Designing a minibinder for an HTH-type transcriptional regulator

Target, an HTH-type transcriptional regulator from Alphaproteobacteria: MTLAKDKLDRFVDRMGLVAEADGLSRIAGRIMGLMVLEGGPLSFSEIAERLDISRASVSTNTRFLERIGVIERVTVKGSRQDHFQLAKAPYARLLEGSVARIKKAQGVVADAKAEVSPEDNERRQRLDELGAFYATLAETFEELVARFDDQR

Starting binder, 72 residues: MSEVFRELYRVAKMMEKQVEKSGSNSEEAKELKKRIADLKDELKSGDPDEFIALFKLVSLVQRFDRFIFRNL

A model of the two together, with the target as the first chain:
Amino acid sequence: MTLAKDKLDRFVDRMGLVAEADGLSRIAGRIMGLMVLEGGPLSFSEIAERLDISRASVSTNTRFLERIGVIERVTVKGSRQDHFQLAKAPYARLLEGSVARIKKAQGVVADAKAEVSPEDNERRQRLDELGAFYATLAETFEELVARFDDQR
Amino acid sequence: MSEVFRELYRVAKMMEKQVEKSGSNSEEAKELKKRIADLKDELKSGDPDEFIALFKLVSLVQRFDRFIFRNL
């Protein structure tokens, strides 16, 4: 019987589909889902076996996930293979990237408003509303980062 | 509903309003509305998953930013 395995497979597959829908690798999403459930450390070979994917695919996608901060590479005593585990506060790491982009977007909106005629009240009002939206979004994401940083 | 899920839902509604205010009927606008609805459905489900909801929100914001910048 594989009820626990079936639940794991469904979550991993959902993560793969979510990542793919965003234009990311489906395999990267599946590895991330596996790491969320298992935590690690898992070797290259274990990841390849568990997800039924090539070692080349594991290599490519773990490098990506490491770069964005969701997983980290570790050394395990008695093994020559690299192992991977879930980074500390992985949700906070994802959200930090979003905070940076949101604050950059605030700047883009502010710059756009500075180029608009003082007499074009309609466009200036639209940009003000958009700026307020991004300010609220930045505040919300910063609160979420703090919440998840405290948990792990 | 947890406080986290409540905040994510509020953000989804705010994004929805911004897409509507754009007045755009582009395929990009339609795709954004669809993804916002998908996030709202996850948050309102009988057993929402925190990681799935957060991941959907992060990717949605990226698409939203691109849409806004192309329509400034």
């Amino acid at each position: 019987m594989t009820l626990a395995k079936d639940k794991l497979d469904r979550f991993v597959d959902r993560m793969g589909l979510v990542a793919e829908a965003d234009g990311l690798s489906r395999i990267a999403g599946r590895i991330m889902g596996l790491m969320v459930l298992e935590g690690g450390p898992l070797s290259f070979s274990e990841i390849a076996e568990r997800l039924d994917i090539s070692r080349a695919s594991v290599s490519t996608n773990t490098r990506f996930l490491e770069r964005i901060g969701v997983i980290e590479r570790v050394t395990v005593k008695g093994s020559r293979q690299d192992h991977f585990q879930l980074a500390k506060a992985p949700y906070a790491r994802l959200l930090e990237g979003s905070v940076a982009r949101i604050k950059k977007a605030q700047g883009v909106v502010a710059d756009a408003k500075a180029e608009v005629s003082p007499e074009d009240n309609e466009r200036r009002q639209r940009l003000d509303e958009l700026g307020a939206f991004y300010a609220t979004l930045a505040e919300t994401f910063e609160e979420l980062v703090a919440r998840f940083d405290d948990q792990r | 509903m947890s406080e986290v899920f409540r905040e994510l839902y509020r953000v989804a509604k705010m994004m929805e309003k911004q897409v509507e205010k754009s007045g755009s009927n582009s395929e990009e606008a339609k795709e954004l509305k669809k993804r916002i609805a998908d996030l709202k459905d996850e948050l309102k489900s009988g057993d929402p998953d925190e990681f799935i909801a957060l991941f959907k929100l992060v990717s949605l914001v990226q698409r939203f930013d691109r849409f806004i910048f192309r329509n400034l």

The site is mostly helical. The binder's third helix lies across a hydrophobic patch around target M15, Y91 and L94, passes the charged D22 and R101, and reaches Y134. Its first helix runs beside target F133, T140 and R147. All structures and binding outcomes here are computed predictions, not measurements. Each variant is made from and compared with the reference, the best design so far, initially the starting binder.

What does L54W do, where the binder's leucine rests against target Y91, L95 and F148? The variant is expected to be a weaker binder and is dropped. Tryptophan keeps those partners and adds target L144, but its large, rigid ring may fit the space less comfortably.

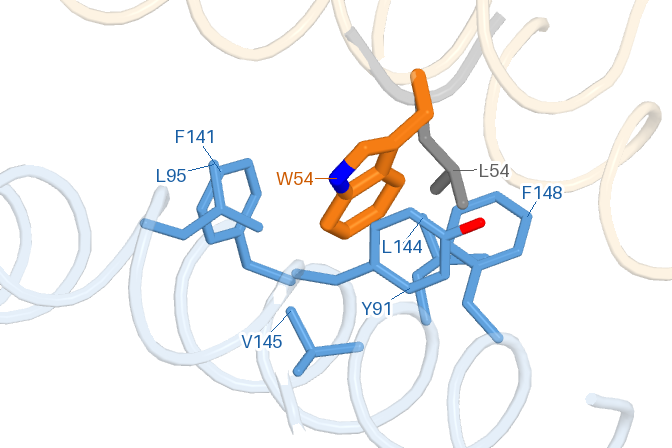
L54W near target Y91, L95, L144 and F148, with the old side chain gray, the new one orange and target residues blue. Here and below, any dashes link polar atoms that lie close in one sampled model; the text follows the consensus of the predictions, so the two can differ.

How about L54F at that same spot, with D65P replacing an aspartate that hydrogen-bonds to target Y134? A much weaker binder is expected, so the reference stands. Phenylalanine keeps the leucine's partners, while proline touches target A105 and Y134 without the hydrogen bond. Proline may also distort the third helix, though the two mutations cannot be judged separately.

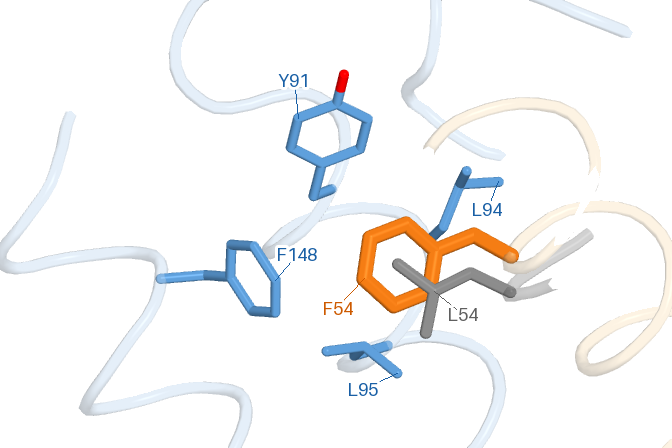
L54F among target Y91, L94, L95 and F148.

What follows from L8F and F51V, when the leucine only grazes target L144 and the phenylalanine meets target M15, M32, V36, Y91 and L94? This variant is expected to be a stronger binder and becomes the reference. Binder F8 now sits against target L144, while V51 gives up target M32 and L94 and picks up F11. Fuller packing by the first helix may help, but either mutation could be responsible.

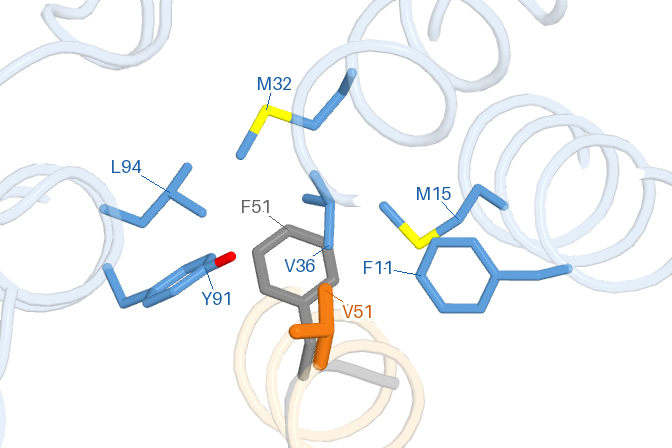
F51V among target F11, M15, M32, V36, Y91 and L94.

Does V58I matter, where the valine just brushes target L95, S98 and R101? Predicted binding is about the same, and valine stays. Isoleucine settles against target L94 and L95, so a little more hydrophobic contact here seems to offer little.

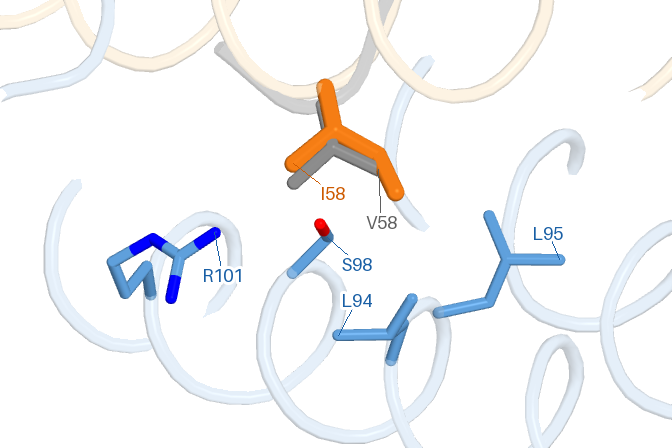
V58I beside target L94, L95, S98 and R101.

What happens with M14L and Q18R, given that both old residues touch target F133 and the methionine also meets T136? The pair is expected to make a weaker binder and is set aside. Leucine hardly reaches either partner, and arginine shifts to target L130. Looser coverage of target F133 is a plausible cause.

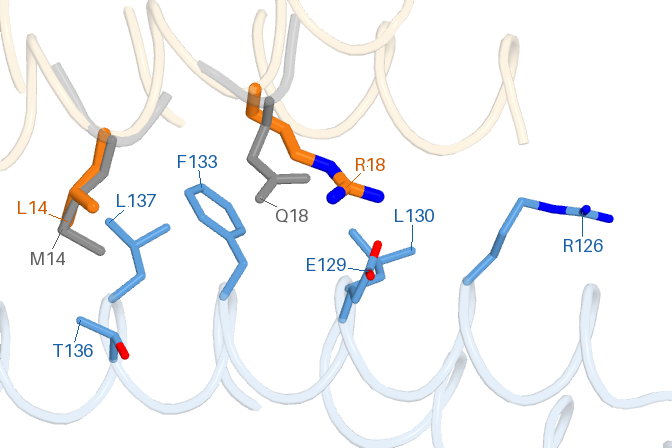
M14L and Q18R near target L130, F133 and T136.

How does D65T fare, replacing the aspartate bonded to target Y134? Little change in binding is expected, and the reference holds. Threonine preserves both the hydrogen bond and the packing, which suggests that this position does not need a negative charge.

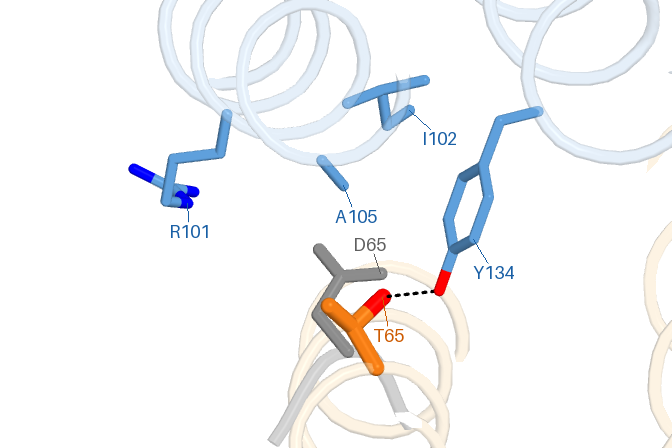
D65T beside target R101, I102, A105 and Y134.

What of R10H, where the arginine hydrogen-bonds to target T140? The variant is expected to be a comparable binder and is not adopted. Histidine makes no lasting contact with the target, so the original bond appears dispensable.

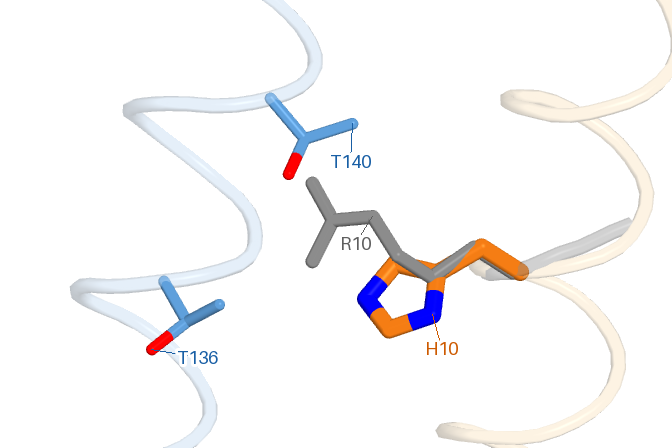
R10H near target T136 and T140.

What does E7M do to a binder whose glutamate lies near the similarly charged target E143? Expected binding stays level, and glutamate remains. Methionine removes the charge pairing and lies against target E143 and L144, while binder V4 loses touch with target R147. These shifts may be minor or may cancel.

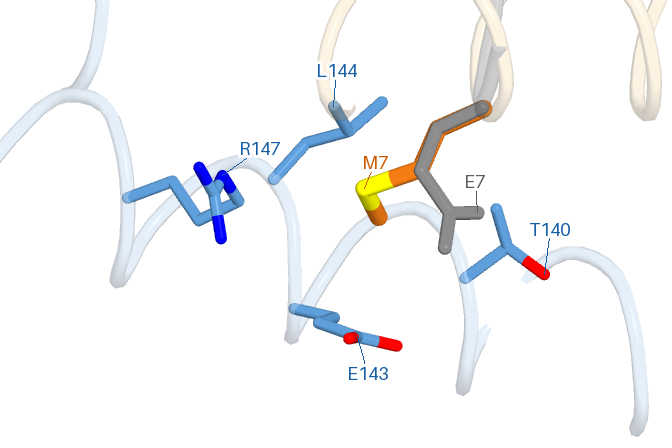
E7M beside target T140, E143, L144 and R147.

And E7K at that position, with L72M replacing a terminal leucine that skims target V108, A112, L127 and L130? A similar binder is expected, so neither is kept. Lysine forms a salt bridge with target E143 and methionine meets L130, while binder R10 loses its hydrogen bond. Water competes for charged groups, which may limit the bridge's value.

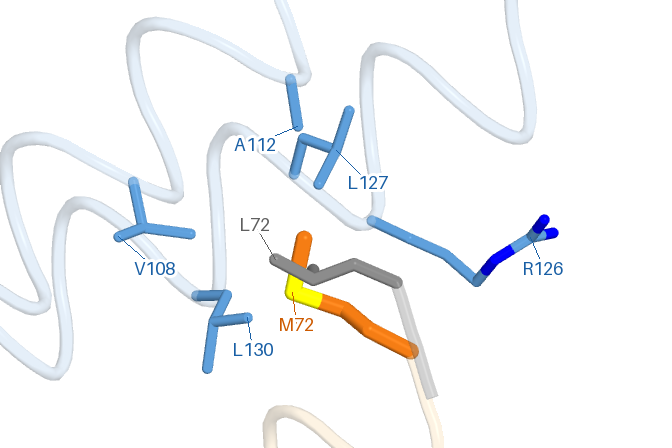
L72M near target V108, A112, L127 and L130.

What comes of combining V4I, E42N, E50K and V58R? In the reference, binder V4 touches target R147 and F148, E42 pairs with target R14, E50 meets target F148, and V58 lightly contacts target L95, S98 and R101. The combination is expected to be a stronger binder, and all four mutations carry forward.

Binder I4 and K50 touch target F148, and N42 has no stable partner. Binder R58 forms a salt bridge with target D22 and hydrogen bonds to S98 and the L94 backbone, despite the nearby positive R101. That network is a likely contributor, although this variant does not isolate it.

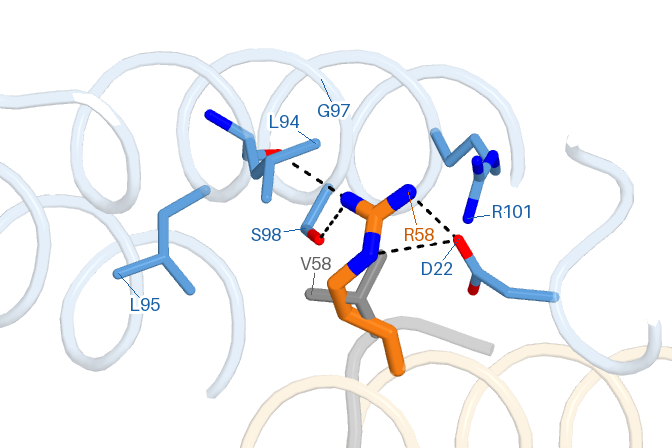
V58R among target D22, L94, S98 and R101.

How do M14F, M15W, K50R and F69Y act together? Binder M14 lies on target F133, T136 and L137, binder M15 grazes target F133, K50 meets target F148, and F69 covers target A105 and V108. The result is expected to be a much weaker binder and is discarded. No reliable bound arrangement emerges, so contacts cannot explain it. Crowding from neighboring aromatic rings is one possibility.

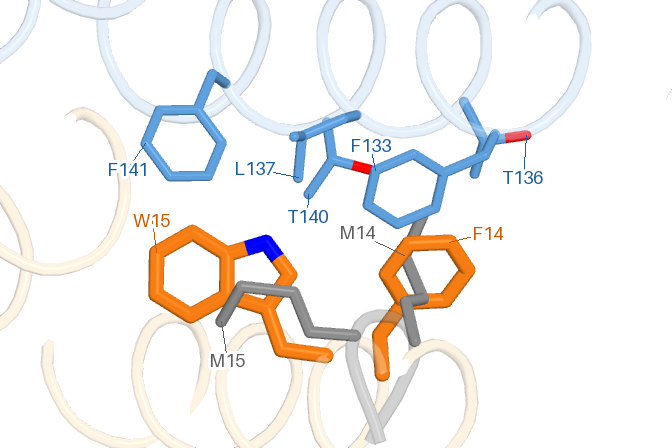
M14F and M15W with target F133, T136, L137, T140 and F141.

What if R58F replaces the arginine paired with target D22, and V61P the valine against target F141? A far weaker binder is expected, leaving the reference in place. Phenylalanine touches target L24 and L94 and makes a backbone hydrogen bond to R101, but the arginine's network is gone. Proline scarcely reaches target F141 and may bend the helix, so both mutations could contribute.

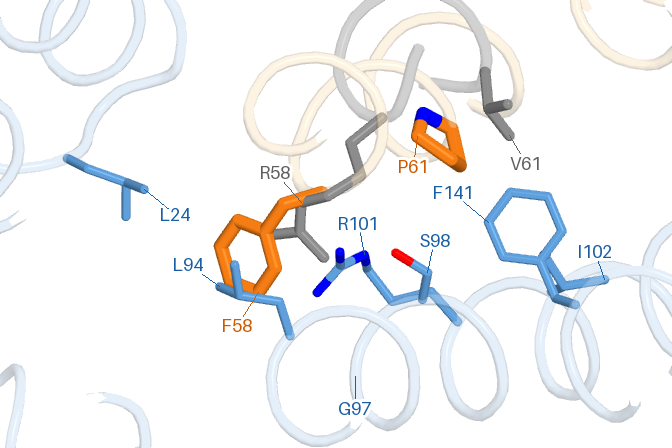
R58F and V61P near target L24, L94, R101 and F141.

Where do V11Y and L72Y lead, when the valine sits against target L137 and F141 and the leucine lies loosely near target A112 and L130? This variant is expected to be a much weaker binder and is not kept. Its placement on the target is too uncertain to assign contacts. Tyrosine may be too large for position 11, but that is conjecture.

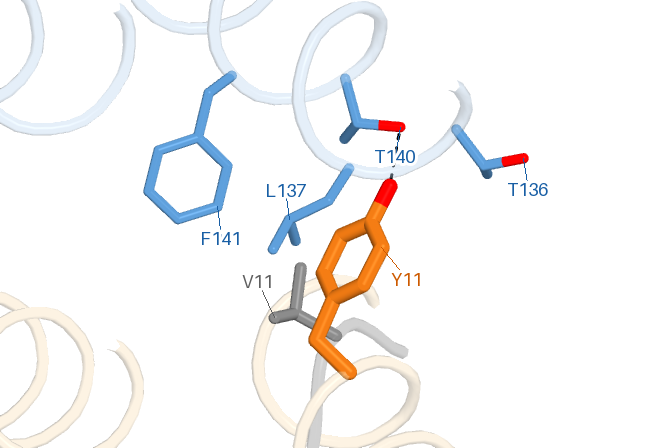
V11Y with target T136, L137, T140 and F141.

What does V51M change, where the valine touches target M15 and Y91? A stronger binder is expected, and this becomes the reference. Methionine keeps both partners and extends to target V36, P90 and L94. Its long, flexible side chain probably fills this hydrophobic pocket more completely than valine.

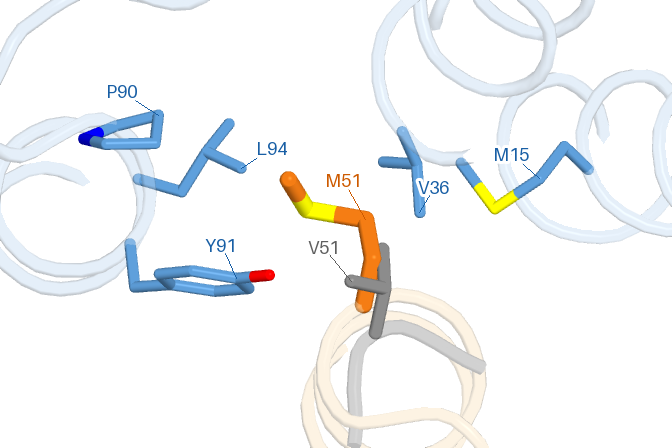
V51M among target M15, V36, P90, Y91 and L94.

How does R58K compare, given the arginine's bonds to target D22, S98 and the L94 backbone? Binding is predicted to be essentially unchanged, and arginine stays. Lysine reproduces those bonds, suggesting that either long, positive side chain serves.

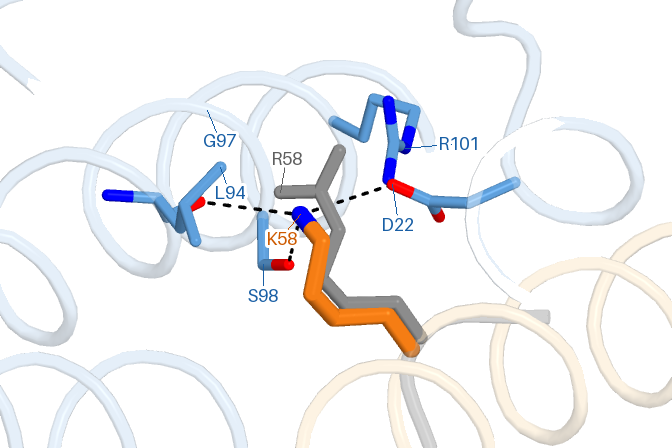
R58K beside target D22, L94, S98 and R101.

What about R58F alone, replacing that same bridging arginine? It is expected to be a much weaker binder and is rejected. The ring lies against target L94 and R101, with a backbone hydrogen bond to the latter, but cannot supply the arginine's polar bonds. Their loss appears costly even without a proline at position 61.

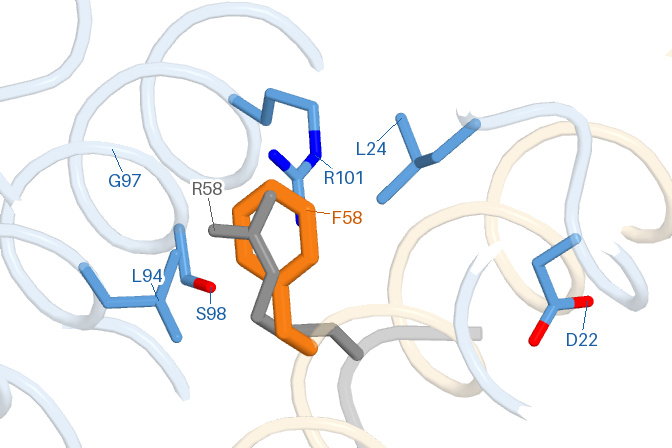
R58F beside target D22, L24, L94, S98 and R101.

And R58D, which reverses the charge facing target D22? The expectation is a far weaker binder, so arginine remains. Aspartate hydrogen-bonds to target S98 and forms a salt bridge with R101, but loses D22 and the L94 backbone. Which partner a salt bridge engages seems to matter.

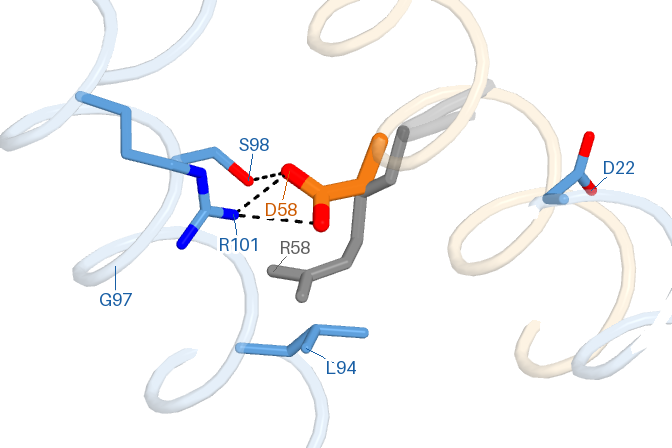
R58D beside target D22, L94, S98 and R101.

What results from E3Y and E7D, when binder E3 pairs with target R147 and E7 touches target L144? An equivalent binder is expected, and the reference is retained. Tyrosine finds no consistent contact, while aspartate keeps target L144 and takes over the bridge to R147, perhaps compensating.

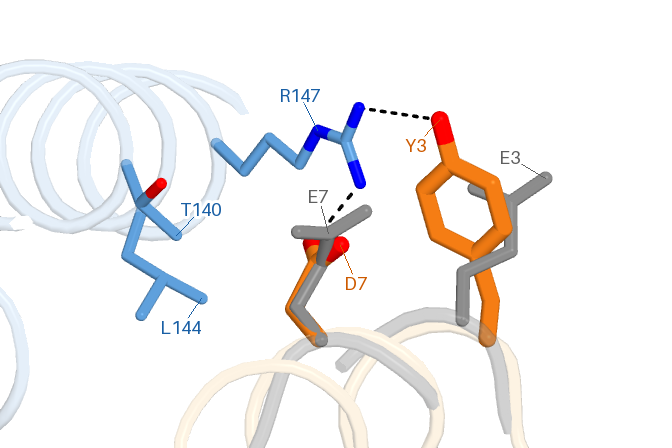
E3Y and E7D near target T140, L144 and R147.

How do M14V and K50F fare, with the methionine spanning target F133, T136 and L137 and the lysine against target Y91 and F148? They are expected to give a much weaker binder and are left out. Phenylalanine keeps the lysine's partners, whereas valine retains only target F133. Lost reach at position 14 is a reasonable explanation, though K50F may share the cost.

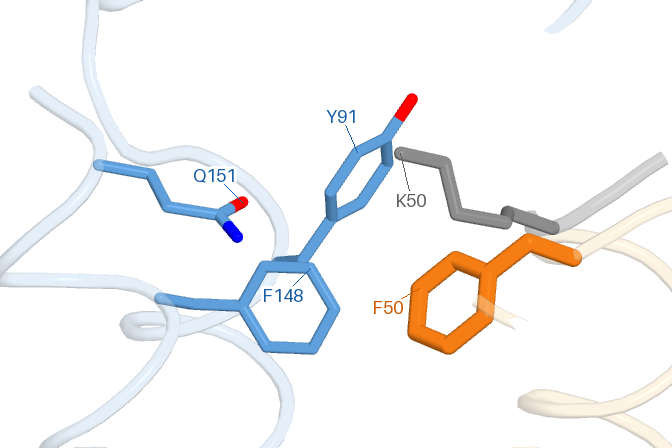
K50F near target Y91, F148 and Q151.

The best design overall is the V51M variant, which carries V4I, L8F, E42N, E50K, F51M and V58R relative to the start. It is expected to be a much stronger binder than the starting design, and its interface is predicted with confidence.

Final binder: MSEIFREFYRVAKMMEKQVEKSGSNSEEAKELKKRIADLKDNLKSGDPDKMIALFKLRSLVQRFDRFIFRNL

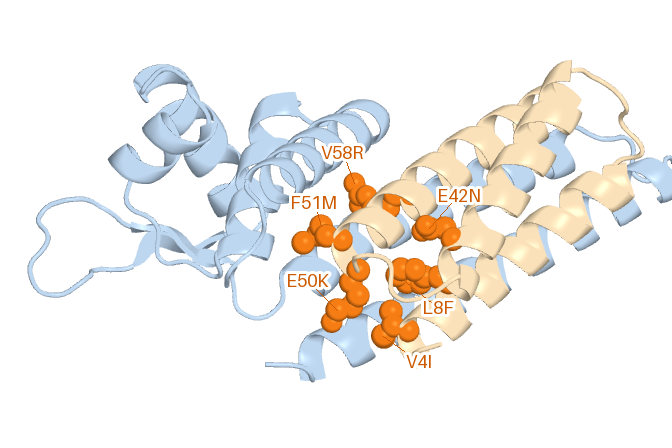
The final complex, with the target pale blue, the binder pale orange and side chains that differ from the start as orange spheres.

For this target, the predictions favor a hydrophobic face on the third helix with a long, positive residue set within it. Arginine or lysine at binder position 58 links target D22, S98 and the L94 backbone. Methionine is preferred to valine at 51, and leucine to tryptophan at 54. Binder I52, F55, F64 and F69 supply further modeled packing, though their individual importance is untested, and position 65 accepts aspartate or threonine as a partner for target Y134.

On the first helix, the favored design places F8, V11 and M14 along the target's surface from F133 to L144, although the evidence for each comes from combined mutations. The substitutions tried at binder positions 3, 7 and 10 make little predicted difference. The predictions argue most clearly against phenylalanine or aspartate at 58 and, less directly, against proline within the third helix, shorter side chains at 14, and bulky aromatics at 11, 14 and 15.